Our target is large ribosomal subunit protein eL33: MNGTIVNFRRGRHTQYPNQAIIHIDSSKSKEDAEKMLDKKVTWTTASKKEIIGKTTKAHGNSGAILARFETGLPGQCIGTKVKVE

Our starting design is a 92-residue minibinder: SRRILNEVMNRIEDAIDFLQETLDIRRAVRMAERTARWLRRNASPGDRVLQRSLRDLRRTIRRMRRSSSVDRVLDIMDRFLDFVFRAIMRQQ

Modelled complex:
């Protein structure tokens, strides 16, 4: 299935470039998001390189999902698609 | 060990959220300590990945106790999460 990167996770004074908030159309509640945890997430660069991560935690109460990646994502990832398996 | 590692990650993520919201380092340390006790009870002595994770979590807790900076404690916990995350990814 596909998701969309909405933003990076933010701390008090920092942004976490290897952690992103993901929206999935079928995920409308915290309960929906919890069913989608521990899934592989793949972001693909324009040059077809893959950056791999996994879904880790429900984010908020409206179905958003936190994902952690093996490396940092470039800022241009915002608004782009990811594959969730 | 994957299921147990995911639960450890979830509990430490909760401690990070708690610390970000409350700025209460001492209670965040207690959350991490409860996680270490839970991990000790659930980590089979023969499971090398879980035993290493327990050792690293105990080290993480010691580092958290030594800091008075919320931002440093958040970074210490995030580094531990990265360690566990990489352990999980190697099991795929």
């Amino acid at each position: 299935m596909n998701g969309t990167i909405v933003n990076f996770r933010r701390g008090r004074h920092t942004q976490y470039p290897n952690q992103a908030i993901i929206h999935i159309d079928s995920s409308k509640s915290k309960e929906d998001a919890e069913k989608m945890l521990d899934k592989k997430v793949t972001w693909t660069t324009a040059s077809k390189k893959e950056i791999i991560g996994k879904t880790t935690k429900a984010h908020g109460n409206s179905g958003a999902i936190l994902a952690r990646f093996e490396t940092g994502l470039p800022g241009q990832c915002i608004g782009t698609k990811v594959k969730v398996e | 060990s994957r299921r147990i590692l995911n639960e450890v990650m979830n509990r430490i993520e909760d401690a990070i959220d708690f610390l970000q919201e409350t700025l209460d380092i001492r209670r965040a340390v207690r959350m991490a300590e409860r996680t270490a006790r839970w991990l000790r009870r659930n980590a089979s002595p023969g499971d090398r990945v879980l035993q290493r994770s327990l050792r690293d979590l105990r080290r993480t807790i010691r580092r958290m106790r030594r800091s008075s900076s919320v931002d440093r404690v958040l970074d210490i916990m995030d580094r531990f999460l990265d360690f566990v995350f990489r352990a999980i990814m190697r099991q795929q």

The site is rich in positive charge. The target's strands present Lys54, Lys57 and Arg68, and a loop adds Arg9 and Arg12. The binder meets them with Glu13, Asp14 and Asp17 on helix 1 and Asp71, Asp78 and Asp82 on helix 4. Further along helix 4, Phe85, Ile88 and Met89 gather around target Lys54.

Every structure and outcome here is a computed prediction, and none is a laboratory measurement. Each round mutates the best binder so far, which we call the incumbent.

## Round 1

We begin with Asn10→Gln, Asp56→Glu and Leu81→Ala, and the design is predicted to bind more tightly. On helix 1, Asn10 only grazed target Lys57, whereas the longer Gln10 rests against target Leu37. Position 56 stays off the interface, and position 81 still just brushes target Arg68.

Binder Met9 now reaches target Thr56 and Arg68, perhaps because the small alanine makes room, although some contacts go, including Asp82's salt bridge to that arginine. All three mutations carry forward, with the credit shared.

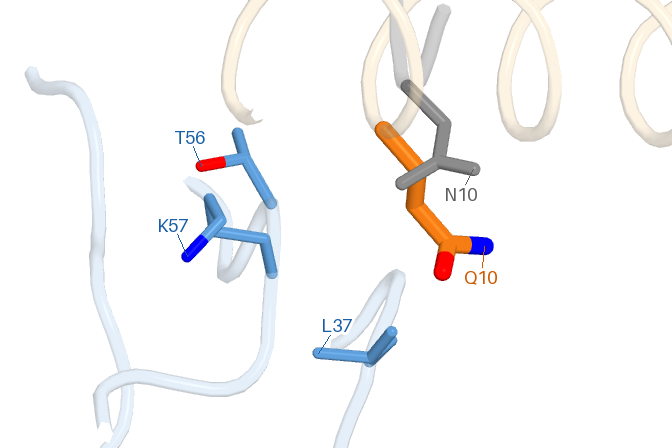
Asn10→Gln, with the old side chain gray, the new one orange, and target Leu37, Thr56 and Lys57 blue. The close-ups each come from a single predicted structure, whose polar contacts are dashed; the discussion ignores those that don't recur across predictions.

## Round 2

With Asp78→Phe and Phe85→Gln, we expect a far weaker binder. Asp78 had a salt bridge to target Arg68 and a hydrogen bond to target Gln19, which a phenyl ring cannot replace. Phe85 lay across target Gly53, Arg68, Phe69 and Glu70. The variant cannot be placed reliably, and either loss could be responsible.

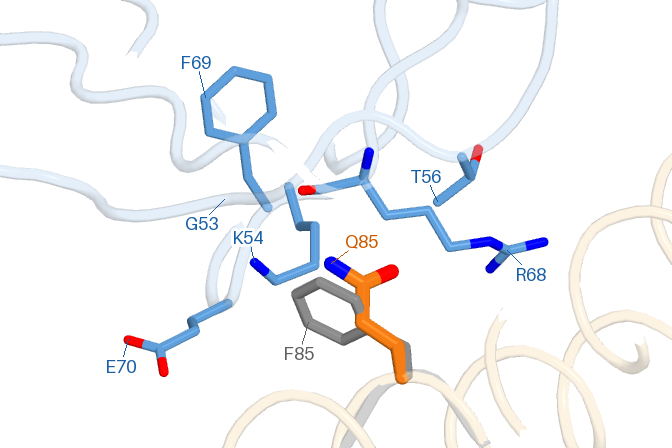
Phe85→Gln, laid onto the incumbent's pose, near target Gly53, Arg68, Phe69 and Glu70.

## Round 3

Next come Asp14→Pro, Leu23→Phe, Asp71→Glu and Met89→Arg, and predicted binding is much weaker. The pose is uncertain, so we reason from the old contacts. Proline removes a salt bridge to target Lys57 and may distort helix 1. Arginine brings positive charge to where methionine touched target Lys54. The other mutations alter residues that met target Arg12.

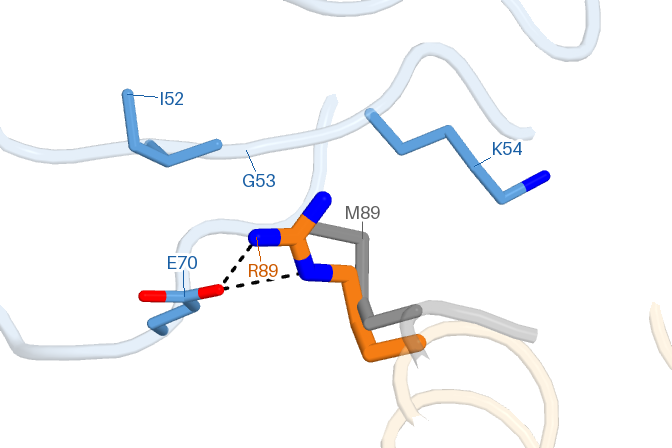
Met89→Arg beside target Ile52, Gly53, Lys54 and Glu70.

## Round 4

Met89→Arg returns, with Met9→Asp and Ala81→Gln, and this variant is predicted to bind far more weakly. No trustworthy pose emerges. Both methionines offered flexible, nonpolar surface, Met9 to target Thr56 and Arg68, and Met89 to target Ile52, Lys54 and Glu70. Burying charges in their place is plausibly costly.

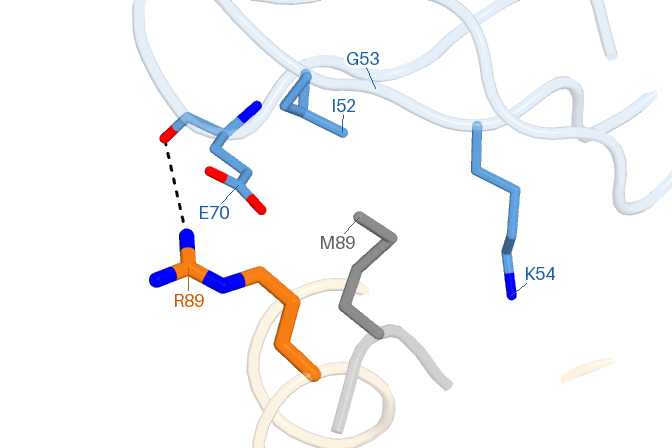
Met89→Arg with target Ile52, Gly53, Lys54 and Glu70.

## Round 5

Asn6→His, Asp71→Ile and Phe85→Glu give what is expected to be a much weaker binder. Its placement is unclear, but isoleucine cannot keep the salt bridge to target Arg12, and histidine may disturb the hydrogen bond to target Asp38. At position 85, an acid replaces a ring beside target Glu70, inviting repulsion.

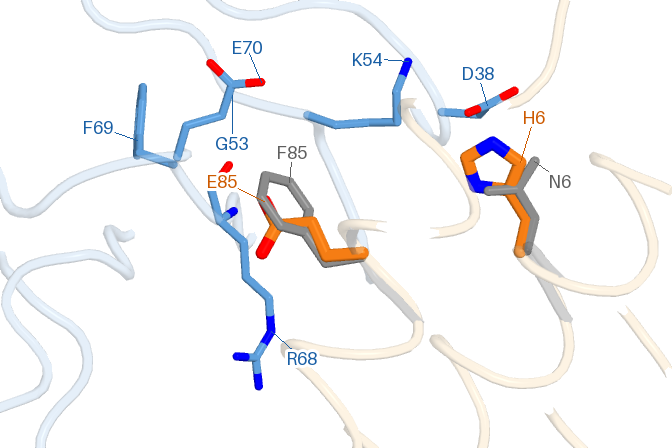
Phe85→Glu and Asn6→His, overlaid on the incumbent's pose, near target Asp38, Lys54, Arg68 and Glu70.

## Round 6

Now take Arg2→Glu, Asp14→Ser and Asp78→Ala. Predicted binding weakens sharply. The original side chains formed salt bridges with target Asp38, Lys57 and Arg68, respectively. None of the replacements can do so, which may be why the model finds no convincing arrangement.

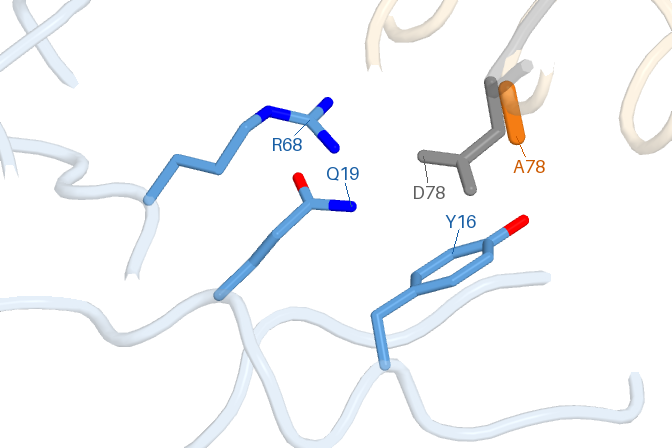
Asp78→Ala beside target Tyr16, Gln19 and Arg68.

## Round 7

With Met77→Leu and Asp82→Glu, both on helix 4, the design is predicted to bind more tightly. Asp82 hardly reached target Asn18 and Arg68. Glutamate, one carbon longer, makes a hydrogen bond to the first and a salt bridge to the second. Reach is the likely explanation, though Leu77, off the interface, may contribute. This becomes the incumbent.

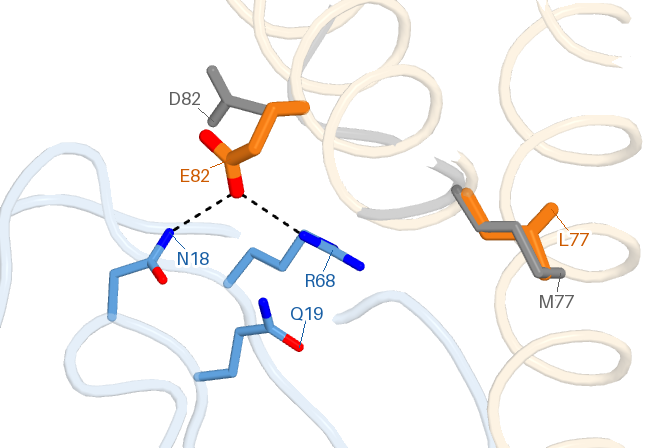
Asp82→Glu and Met77→Leu with target Asn18, Gln19 and Arg68.

## Round 8

Ser44→Pro, Ser67→Thr and Ser69→Asp leave predicted binding about the same. All sit in binder loops, without lasting target contact before or after. Binder Leu74 now touches target Arg12, to no evident benefit, and the incumbent stays.

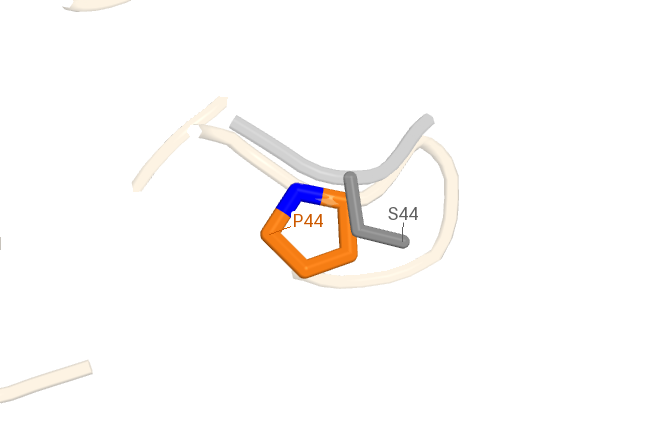
Ser44→Pro, with no target residue close enough to draw.

## Round 9

Ala81→Leu and Glu82→Asp restore two starting residues, and we expect a weaker binder. Asp82 keeps the salt bridge to target Arg68 but loses the hydrogen bond to target Asn18. Binder Met9 also lets go of target Thr56 and Arg68, which fits the idea that bulk at position 81 hinders it.

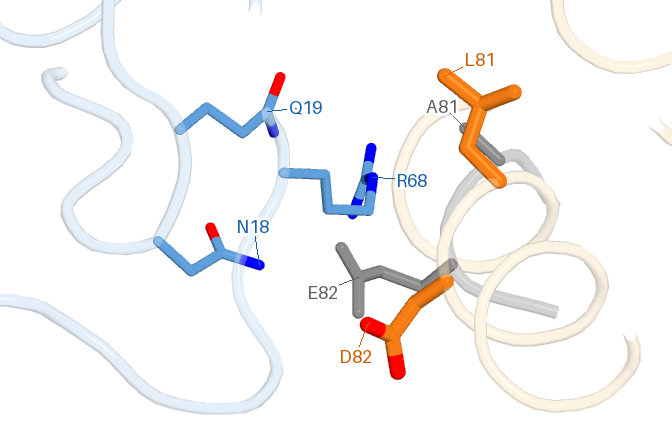
Glu82→Asp and Ala81→Leu near target Asn18, Gln19 and Arg68.

## Round 10

Combine Val70→Asp, Asp71→Glu and Glu82→Asp, and predicted binding is essentially unchanged. Positions 70 and 71 release target Arg12, and Asp82 only skims target Asn18 and Arg68, while binder Gln20 gains contact with target Gly11. The contacts do not readily explain why these losses cost so little. We keep the incumbent.

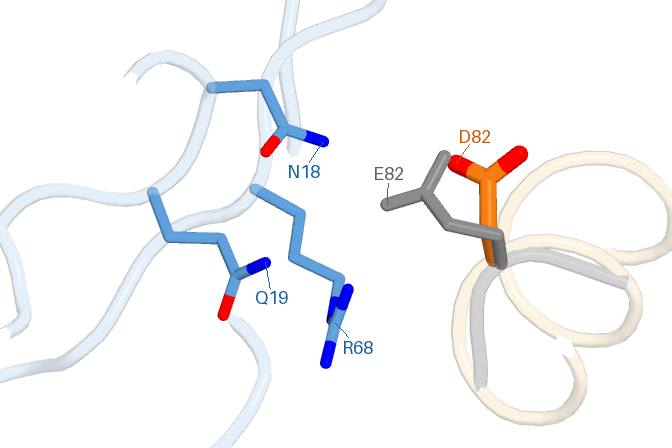
Glu82→Asp beside target Asn18, Gln19 and Arg68.

## Round 11

After Glu13→Asn and Ile16→Phe, the design is predicted to bind far more weakly. Glu13 was a hub, pairing with target Arg9 and Arg68, hydrogen bonding to target Thr56, and lying against target Lys57 and Leu66. Asparagine is shorter and neutral, and Phe16 may crowd target Arg9, where isoleucine fitted. Without a dependable pose, both explanations remain inferences.

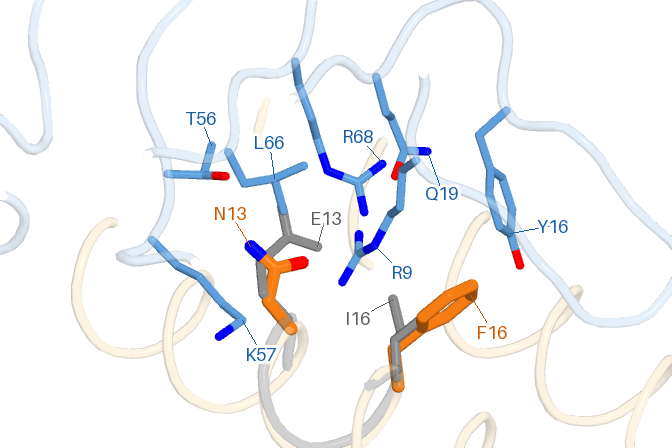
Glu13→Asn and Ile16→Phe, laid onto the incumbent's pose, near target Arg9, Thr56, Lys57 and Arg68.

## Round 12

Glu13→Phe with Glu82→Trp is expected to make a much weaker binder. Both acids paired with target Arg68, and both become bulky, neutral aromatics. The binder's position is left unresolved, plausibly through lost charge pairing and crowding.

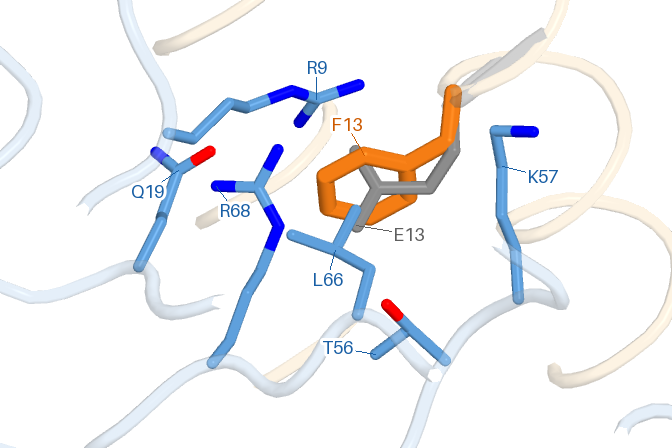
Glu13→Phe, overlaid on the incumbent's pose, among target Arg9, Thr56, Lys57 and Arg68.

## Round 13

For Glu13→Gly and Phe85→Asp, the prediction is far weaker binding. Glycine removes the side chain linking target Arg9 and Arg68 and may loosen the helix. Aspartate is unlikely to cover target Arg68, Phe69 and Glu70 as the ring did. There is no reliable pose to inspect.

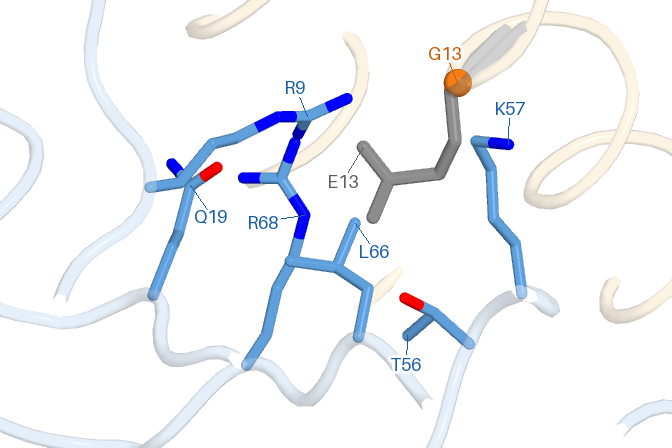
Glu13→Gly, placed on the incumbent's pose, with target Arg9, Thr56, Leu66 and Arg68.

## Round 14

The variant with Asn6→Asp and Ala81→Ser is predicted to bind much more weakly. Asn6 hydrogen bonded to target Asp38, and aspartate would put one acid against another. Serine adds polarity near target Arg68. Repulsion is a reasonable suspect, but the pose is uncertain and neither mutation is isolated.

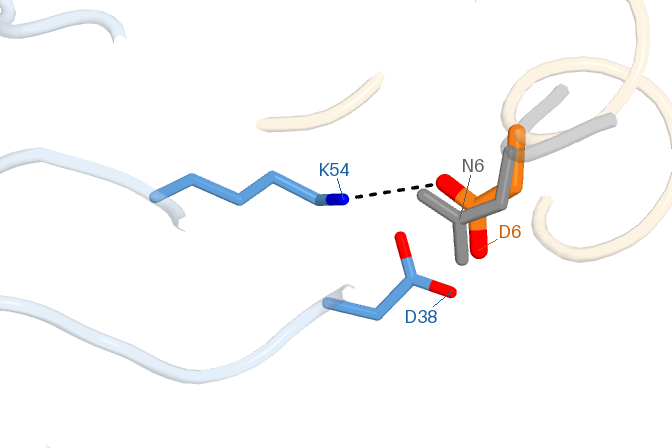
Asn6→Asp near target Asp38 and Lys54.

## Round 15

From Gln10→Asn, Phe18→Leu, Ser69→Asp and Glu82→Asp, we expect a far weaker binder. Asn10 loses target Leu37, Asp82 scarcely reaches target Asn18 and Arg68, and binder Glu13 sits less snugly on target Thr56. Other contacts appear, however, and Asp82 was tolerated in round 10, so the size of the drop is not fully explained. Phe18 has no stable target contact but might support the binder's fold.

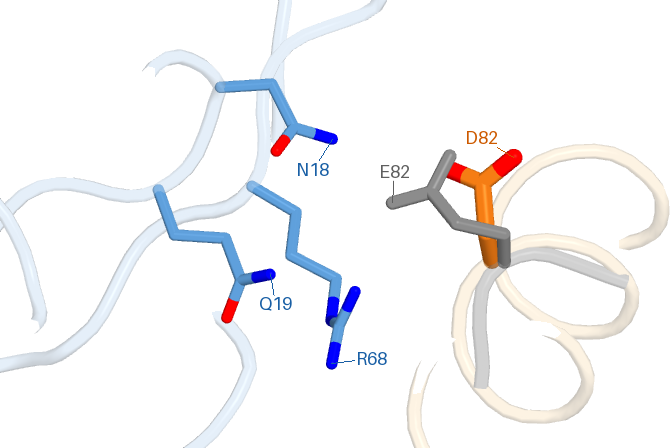
Glu82→Asp with target Asn18, Gln19 and Arg68.

## Round 16

Gln10→Asn and Glu82→Asp now accompany Asp75→His and Ala81→Leu, and the result is predicted to bind more weakly. Asn10 trades target Leu37 for a hydrogen bond to target Lys57, while position 75 stays out of contact. As in round 9, Asp82 misses target Asn18, and Met9 loses its contacts when Leu81 is present.

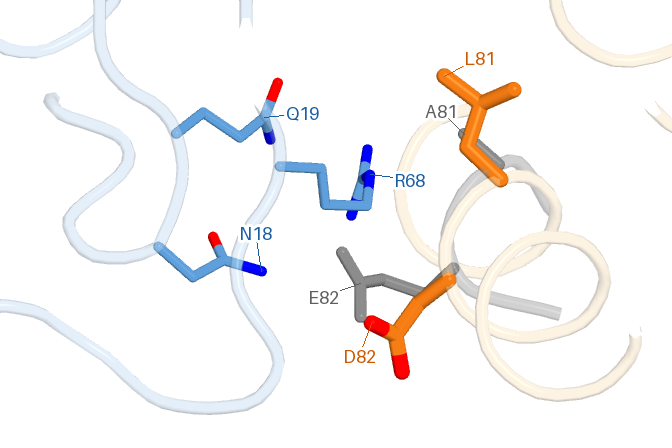
Glu82→Asp and Ala81→Leu beside target Asn18, Gln19 and Arg68.

## Round 17

Leu23→Gly, Val29→Ile, Ser67→Thr and Asp75→Met are expected to give a stronger binder. Gly23, in a loop, gives up leucine's contact with target Arg12, and the other mutated positions remain off the interface. Binder Gln20 gains a hydrogen bond to target Tyr16. A more flexible loop might allow that, but we cannot single out a cause. All four mutations are kept.

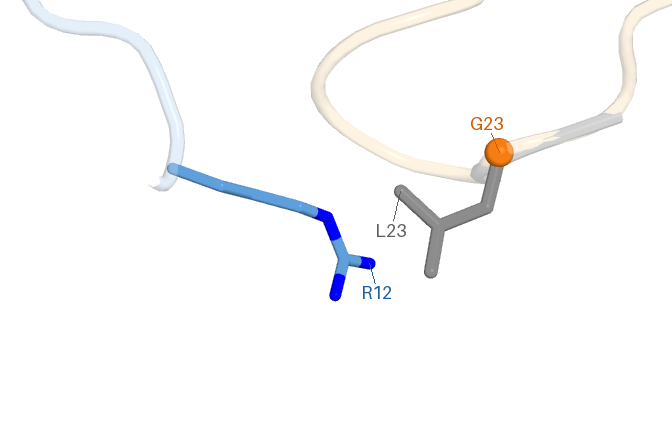
Leu23→Gly near target Arg12.

## What the target wants

The best design carries the mutations of rounds 1, 7 and 17: SRRILNEVMQRIEDAIDFLQETGDIRRAIRMAERTARWLRRNASPGDRVLQRSLRELRRTIRRMRRTSSVDRVLMILDRFAEFVFRAIMRQQ

Its interface is modelled with confidence, and it is predicted to bind far more tightly than the starting design.

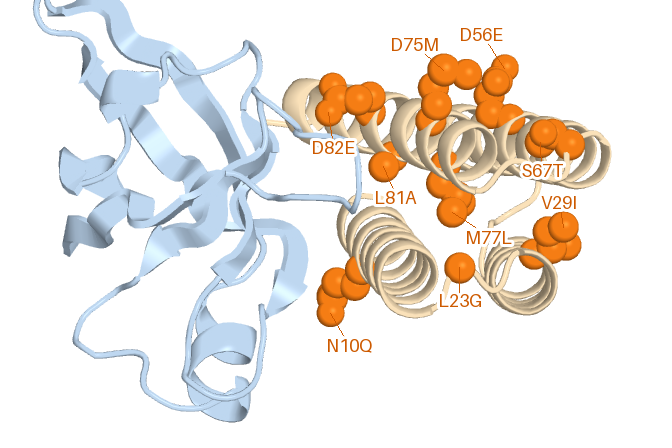
The final complex, with the target pale blue, the binder pale orange, and side chains that differ from the start as orange spheres.

The predictions favor acids that reach the target's basic residues: binder Glu13 between target Arg9 and Arg68, binder Asp14 and Asp17 at target Lys57, and binder Asp78 and Glu82 at target Arg68. Glutamate at 82 also reaches target Asn18, though aspartate is sometimes tolerated.

Around these charges, they favor nonpolar binder side chains at Met9, Phe85 and Met89, and a small alanine at 81. The binder's neutral amides, Asn6, Gln10 and Gln20, appear to suit target Asp38, Leu37 and Tyr16, respectively.

They disfavor removing the acids at binder positions 13 and 78, making 9, 85 or 89 polar or charged, facing target Asp38 with an acid, and putting proline within helix 1. Because these mutations came in groups, each preference is an inference, best supported at positions 13, 78 and 85, where different replacements repeatedly accompany much weaker predicted binding.